Mutating a helical minibinder against a fungal ADF-H domain

The surface covered by the binder comprised one helix of the target, the loop leading into it, the stretch near the N-terminus, and a second loop running into a strand. The target was an ADF-H domain-containing protein from Agaricomycetes incertae sedis, and the binder was a 69-residue miniprotein that met it with two helices. All structures and binding outcomes described here were computed, not measured.

Target sequence: MSHTVDIPQELKDSIRKFRFARHKGNAALVVKINKQKLIMEEVETFNNITLEELADELPEASPRYVVLSYNLEHKDGRTSSPLVIINWAPSCETSLLTLHASAFLDFQSTVDVGKCLEVRDGAEGLTKDILDAKLLS

Starting binder: SNLTVEEKHVPIMRELAALIRKTQRAERMLAESSSGVERAMLRARVAMLKARIIAALAYAQELEREIAQ

The two are predicted to dock like this:
Amino acid sequence: MSHTVDIPQELKDSIRKFRFARHKGNAALVVKINKQKLIMEEVETFNNITLEELADELPEASPRYVVLSYNLEHKDGRTSSPLVIINWAPSCETSLLTLHASAFLDFQSTVDVGKCLEVRDGAEGLTKDILDAKLLS
Amino acid sequence: SNLTVEEKHVPIMRELAALIRKTQRAERMLAESSSGVERAMLRARVAMLKARIIAALAYAQELEREIAQ
Repeated sequence: MSHTVDIPQELKDSIRKFRFARHKGNAALVVKINKQKLIMEEVETFNNITLEELADELPEASPRYVVLSYNLEHKDGRTSSPLVIINWAPSCETSLLTLHASAFLDFQSTVDVGKCLEVRDGAEGLTKDILDAKLLS
Repeated sequence: SNLTVEEKHVPIMRELAALIRKTQRAERMLAESSSGVERAMLRARVAMLKARIIAALAYAQELEREIAQ
């Protein structure tokens, strides 16, 4: 895998643990690019968090990659916890967005999650209705 | 030069994109190489390209902050 931005082994291990953990409610692991070192870094992991709370925790003017364990309710009443990548790319410095976009496929390949939601408009792009539509279709 | 901040911003963003593409290509070549000499040369090239990316990002960000004022 070719990459401009390195993904350190400790981050890969943290994502792996997150993927296989059992989570209560929604959970999210948040990653950013350190532009001074050209590496990805874990910023924070949230547990039992609402989508609104998650959107409030994400920066208004900086991009992030998020691995979300989403508490999905199916029509028959079953629940599941599918993983989805939130590509958090709000309006901000074009240079930061360029670097963020250039490394996304490598991140997606590393996380090994097929579903992704791009969010450009902050909290309005990260809602239950949007995630349900993405995941139940 | 008498270029505006906006006129300086276009070429630095073009350079940043080119540096990213060159780095990705060099990393692919490194992943496929079995020659010790070639691998050493590619590692040096990748390191140089990444240093240029870091500098380009800093300069581009400086210009973007001036545009935002």

The binder's first helix ran past the target's N-terminal residues and its helical Thr94, Ser95 and Ser102. The second reached from the target's Asp6 and Leu38 across to Glu93. Each trial added mutations to the template, meaning the best design so far, and was compared with it.

The first trial combined M13L+I20M+E27P+Q61A. In the first helix, Met13 had rested on target Thr94 and Ser95, Ile20 on Ser102, and Glu27 on Ser2 and His3. In the second, Gln61 had hydrogen-bonded to target Glu93. The variant ranked lower and could not be placed reliably. Proline disrupts helices and alanine cannot make glutamine's hydrogen bond, so either may have contributed.

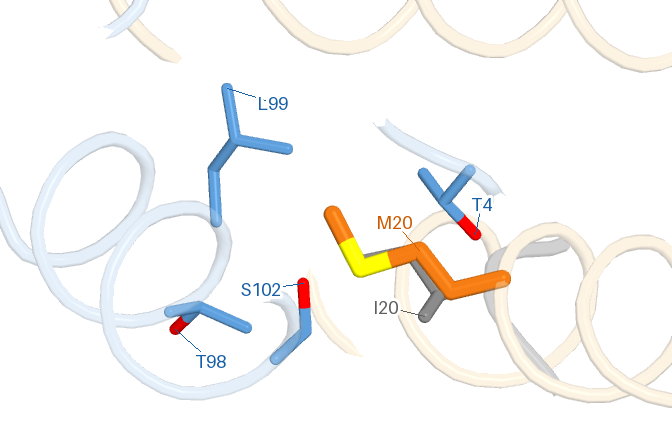
I20M beside target Thr4, Thr98, Leu99 and Ser102, with the old side chain gray, the new one orange and target residues blue. Here and below, any dashes link polar atoms that lie close in one sampled model; only those that persist from model to model count as bonds in the text.

Trial 2 was Q24L+R28E+I53E+E64D. In the first helix, Gln24 had grazed target Thr4 and Ser102, and Arg28 had no lasting partner. In the second, Ile53 had leaned on target Leu38, while Glu64 hydrogen-bonded to Ser95 and the backbone of Thr94 and Ser95, despite the like charge of nearby Glu93. Predicted binding was much worse, with no dependable pose. Aspartate may have been too short for those bonds, and a charge against Leu38 was another plausible cost.

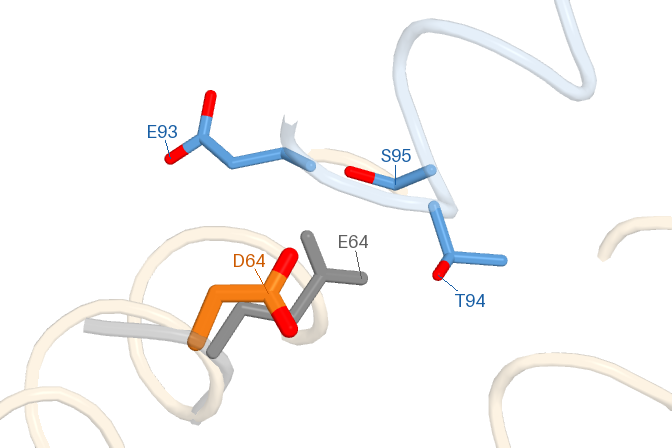
E64D overlaid on the template's pose, with target Glu93, Thr94 and Ser95.

Q24E+I54V changed the peripheral Gln24 along with Ile54, a second-helix residue lying against target Gln36 and Leu38. The ranking was essentially unchanged, and the template stayed. Glu24 touched target Ser2 and Val54 kept both of isoleucine's partners, suggesting that the extra methyl group was dispensable.

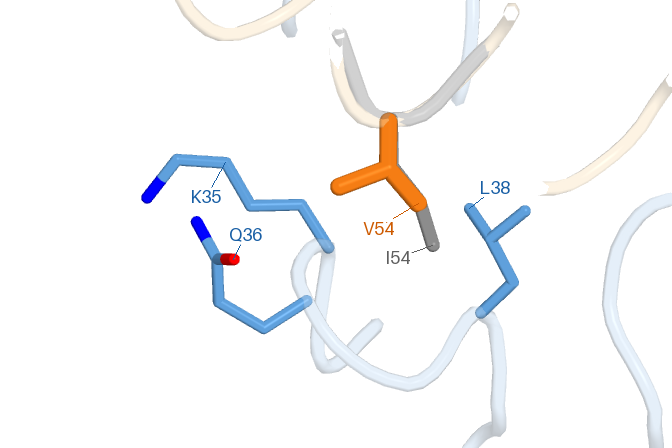
I54V with target Lys35, Gln36 and Leu38.

In trial 4, R28M+I54L+A60V+E64Q replaced the unengaged Arg28, Ile54 beside target Leu38, Ala60 at the fringe of target Ser95, and the hydrogen-bonding Glu64. This set was predicted to weaken binding greatly, and its placement was uncertain. Glu64 had sat at the start of the target helix, where exposed backbone NH groups favor a carboxylate. A neutral amide might have served poorly there, though the other mutations could have shared the blame.

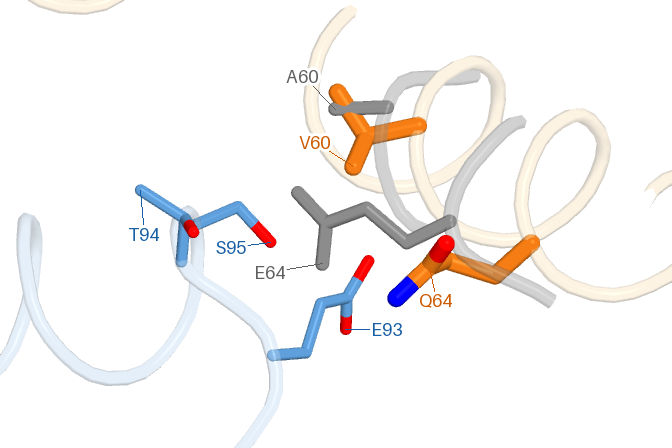
E64Q and A60V near target Glu93, Thr94 and Ser95.

Trial 5, I54M+E64Y, altered the binder's contact with target Gln36 and Leu38 and its hydrogen bonds at Thr94 and Ser95. It ranked far lower, and no trustworthy complex emerged. A bulky phenol seemed an unlikely substitute for a carboxylate at the helix tip, although methionine's part could not be separated.

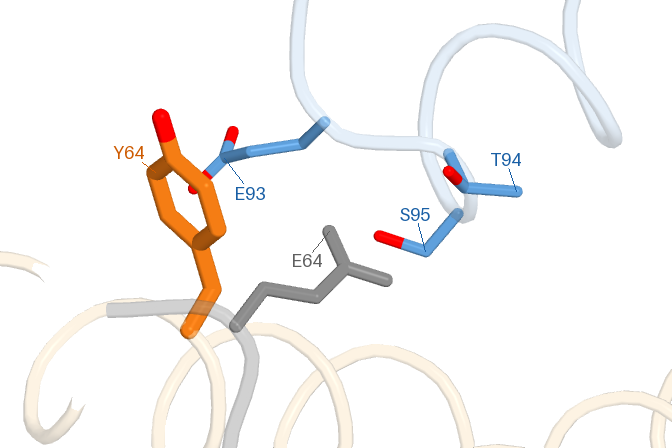
E64Y superimposed on the template's pose beside target Glu93, Thr94 and Ser95.

Next came I20V+L57F+A60E+E64D. Ile20 had touched target Ser102, and Leu57, in the second helix, had lain across target Ser95 and Leu99. Ala60 and Glu64 had both faced target Ser95. The design was predicted to bind far worse and had no clear docking position. Besides shortening residue 64, it may have crowded the target helix with phenylalanine or brought another acid too near target Glu93.

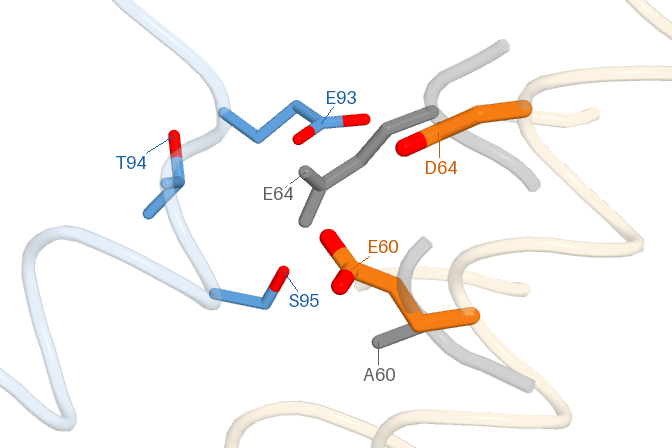
E64D and A60E on the template's pose, with target Glu93, Thr94 and Ser95.

Trial 7 introduced Q24T+R28S+K50R+L57E. Gln24 and Arg28 had made little or no contact. Lys50, in the second helix, had formed a salt bridge with target Asp6 and touched Thr4 and Leu38, while Leu57 had covered target Leu99. The variant ranked much lower, its pose unresolved. Putting a charge in place of a leucine at a nonpolar contact was the most obvious suspect, so the result said little about arginine.

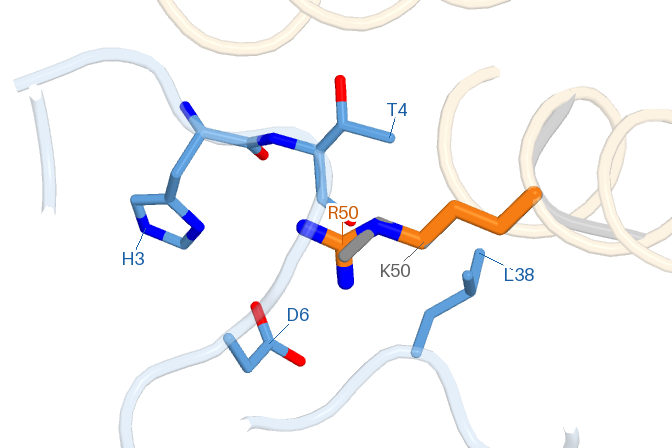
K50R overlaid on the template's pose, with target His3, Thr4, Asp6 and Leu38.

I53V+I54V trimmed the two binder isoleucines that met target Leu38. Predicted binding stayed about level, and the template was retained. Both valines still reached Leu38, Val53 also touched target Thr4, and the backbone of binder Ile20 gained a hydrogen bond to that threonine. Smaller branched side chains apparently fitted, without a net benefit here.

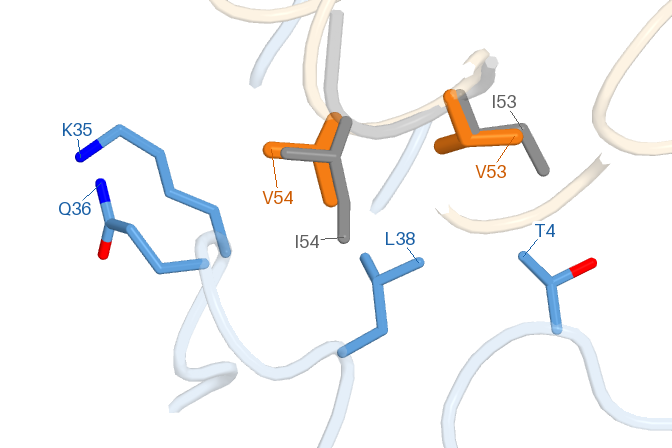
I53V and I54V with target Thr4, Lys35, Gln36 and Leu38.

Trial 9 paired E27R+I54V. Glu27 had touched target Ser2 and His3 while sitting near the similarly charged Asp6, and Ile54 had met target Gln36 and Leu38. The design ranked about the same and was not adopted. Arg27 formed a salt bridge with Asp6 and a hydrogen bond to the His3 backbone, and Val54 kept its contacts. The better charge match brought no evident gain, perhaps because water competes well at the rim of an interface.

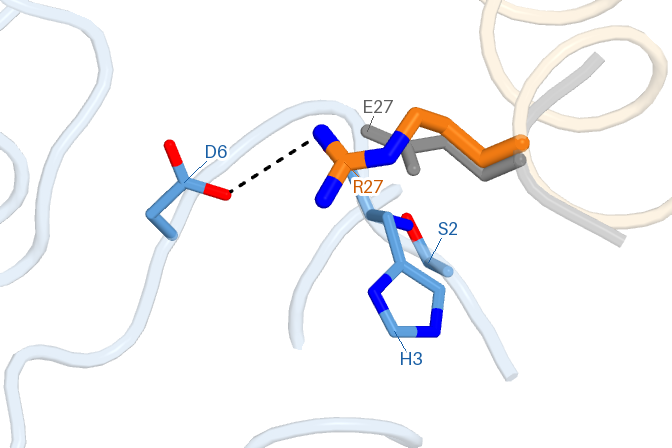
E27R with target Ser2, His3 and Asp6.

T23Y+K50Y+Q61A+E64R replaced Thr23, which had rested on target Thr4, together with the Lys50 salt bridge and the hydrogen bonds of Gln61 and Glu64. The ranking hardly moved, leaving the template in place. However, the binder took a different pose, in which none of the new residues held a persistent target contact. The tie therefore did not show that the original interface tolerated these mutations.

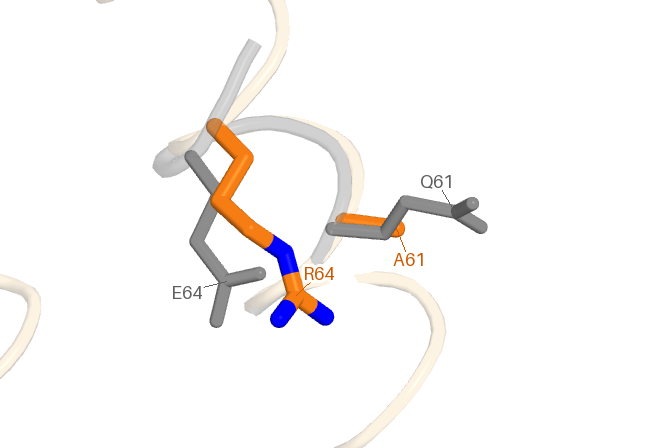
E64R and Q61A, with the old binder superimposed on the new pose and no target residue near enough to draw.

Trial 11 was L57F+E64T, changing the leucine against target Ser95 and Leu99 and the glutamate at the tip of the same target helix. The pair was predicted to weaken binding sharply, and the binder found no convincing placement. Threonine probably lacked the reach and charge of glutamate, and the larger ring at 57 may also have fitted badly.

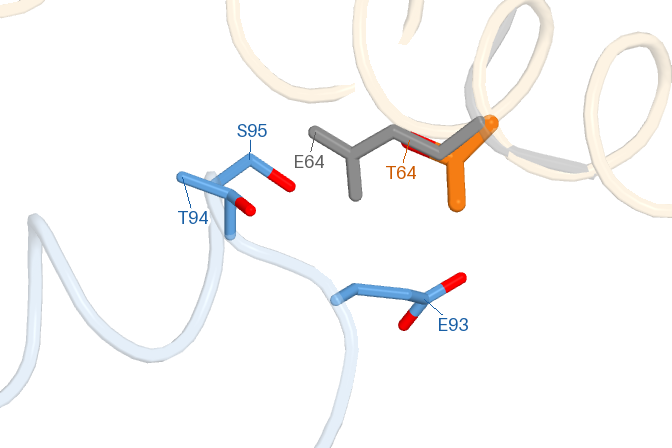
E64T on the template's pose beside target Glu93, Thr94 and Ser95.

R25E+K50R changed Arg25, a first-helix residue with no regular target contact, and Lys50, the partner of target Asp6. This design ranked far higher and became the template. Arg50 kept the salt bridge and the Leu38 contact, and added hydrogen bonds to the backbone of target Thr4 and Lys37. Its broad guanidinium group could thus tie two target segments together. That was the likelier source of the gain, since Glu25 remained unengaged, but the mutations were not tested separately.

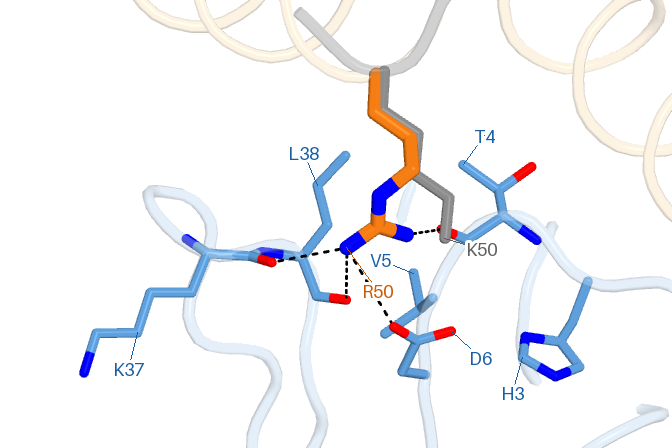
K50R among target His3, Thr4, Val5, Asp6, Lys37 and Leu38.

Trial 13 applied I54V+E64Q. Ile54 still lay against target Gln36 and Leu38, and Glu64 hydrogen-bonded to the side chain and backbone of target Ser95. The variant was predicted to bind much worse. Val54 kept its partners, but Gln64 touched only target Glu93 and lost the Ser95 bonds. Binder Arg65 also lost its salt bridge to Glu93, while Leu16 picked up target Thr98. Because I54V had appeared harmless earlier, the missing carboxylate was the probable cause.

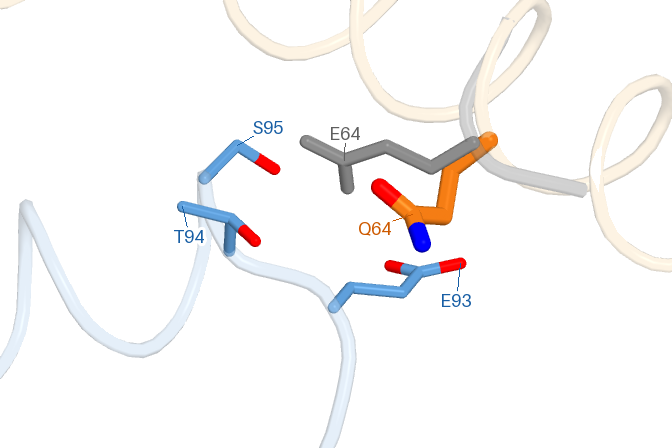
E64Q with target Glu93, Thr94 and Ser95.

I20Q+I53Y+L57A+E64Q replaced the binder's nonpolar contacts with target Ser102, Leu38 and Leu99, respectively, along with the glutamate bonded to Ser95. It ranked far below the template and gave no reliable arrangement. E64Q was already suspect, and alanine at 57 may have left a gap over the target helix.

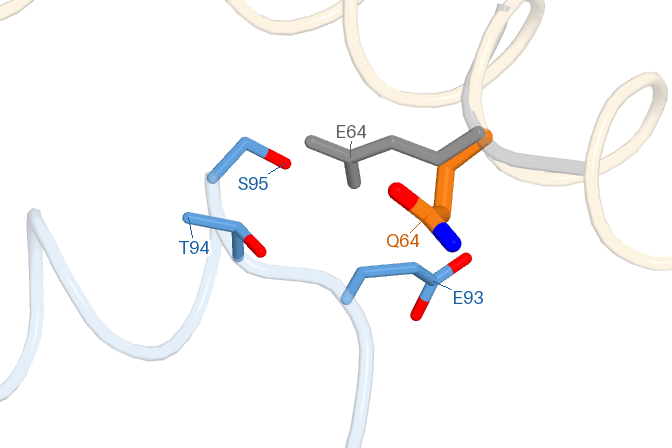
E64Q superimposed on the template's pose, with target Glu93, Thr94 and Ser95.

In trial 15, I54E+E64F exchanged the isoleucine beside target Leu38 and the glutamate beside target Ser95. Binding was predicted to weaken severely, and the pose was left in doubt. Both swaps looked chemically mismatched, with a charge facing a leucine and a nonpolar ring facing hydrogen-bond donors.

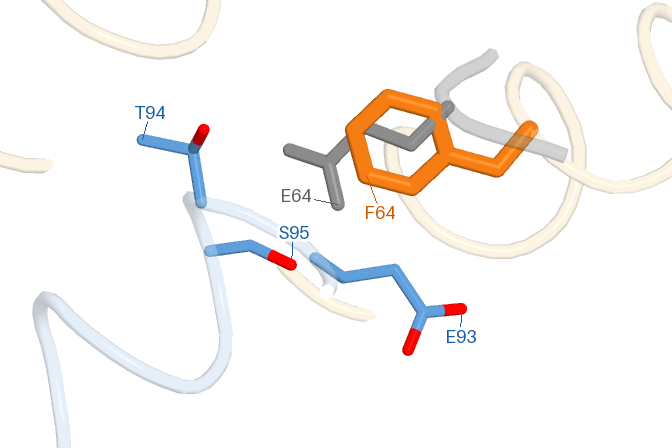
E64F overlaid on the template's pose near target Glu93, Thr94 and Ser95.

Trial 16 was T4S+Q24E+E27R+I54V. The binder's own Thr4, in a loop, had no stable contact, and Gln24 only skimmed the target. Glu27 had touched target Ser2 and His3, and Ile54 target Gln36 and Leu38. The combination was predicted to strengthen binding and became the template. Arg27 again engaged target Asp6 and the His3 backbone, while Ser4, Glu24 and Val54 behaved much like their predecessors. The Arg27 bonds may have helped, but they had brought no gain in trial 9, so the cause remained uncertain.

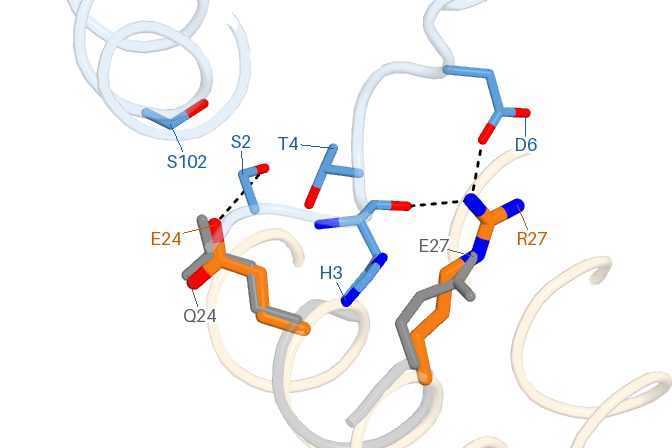
E27R and Q24E with target Ser2, His3, Thr4, Asp6 and Ser102.

R27S+I53V then replaced the arginine bonded to target Asp6 and His3 and shortened the isoleucine against target Leu38. The design ranked higher, and both mutations were carried forward. Ser27 merely touched His3, while Val53 met target Thr4 as well as Leu38. The contacts did not readily explain a gain, although the salt bridge from position 27 was evidently not required.

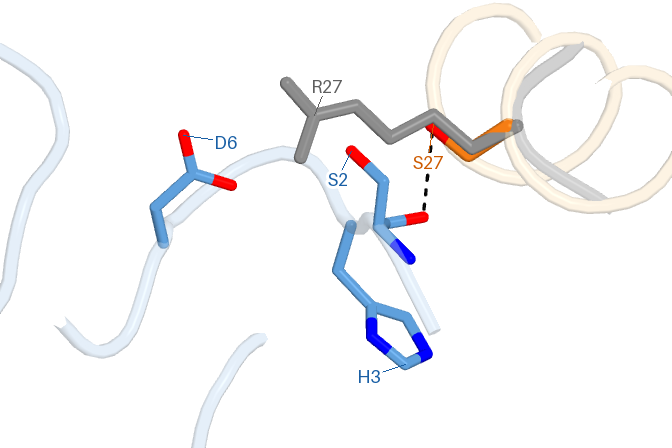
R27S beside target Ser2, His3 and Asp6.

Trial 18, L16Y+E64N, changed two binder residues that met target Ser95, the first-helix Leu16 by simple contact and Glu64 through hydrogen bonds. Predicted binding was far worse. Tyr16 bonded to the Ser95 backbone and touched target Thr98, but Asn64 retained only target Glu93. The pose shifted, separating binder Ile20 from Ser102, Val54 from Gln36 and Leu57 from Leu99. Tyrosine's bulk, the lost carboxylate or both may have displaced the binder.

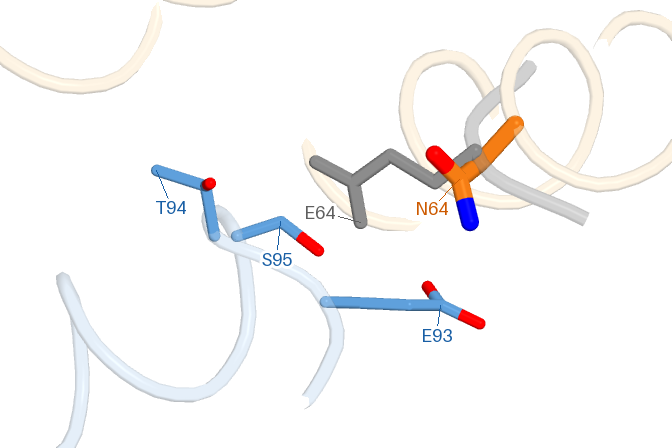
E64N with target Glu93, Thr94 and Ser95.

The best design overall came from trial 17. It carried T4S+Q24E+R25E+E27S+K50R+I53V+I54V relative to the start, ranked far above it, and had a confidently predicted interface.

Final binder: SNLSVEEKHVPIMRELAALIRKTEEASRMLAESSSGVERAMLRARVAMLRARVVAALAYAQELEREIAQ

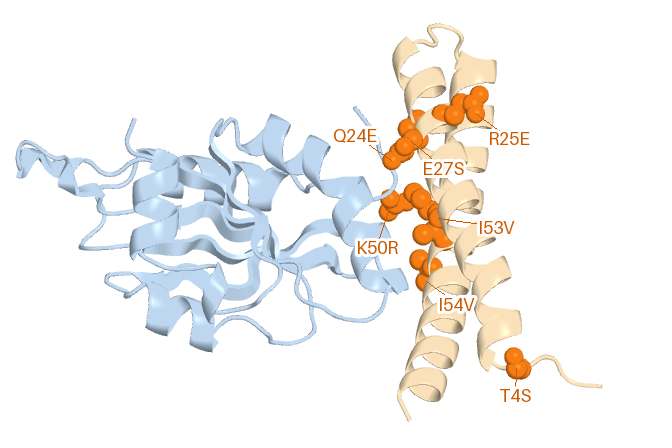
The final complex, with the target pale blue, the binder pale orange and side chains that differ from the start as orange spheres.

For this target, the predictions favored two polar anchors on the binder's second helix. One was arginine at 50, pairing with target Asp6 and bonding to the backbone of Thr4 and Lys37. The other was glutamate at 64, bonding to target Ser95, with binder Gln61 and Arg65 engaging Glu93 alongside. Every variant that replaced Glu64 ranked far lower or adopted a different pose, although each carried other mutations too.

Between the anchors, the predictions favored modest aliphatic side chains: valines at 53 and 54 against target Leu38, and leucine at 57 over target Leu99. The first helix kept Met13, Leu16 and Ile20 along the target helix and Thr23 against target Thr4, while positions 24 and 27 accepted varied polar residues. The predictions argued against putting charges or aromatic rings into the aliphatic patch, and most consistently against giving up Glu64, even to relieve its like-charge approach to target Glu93.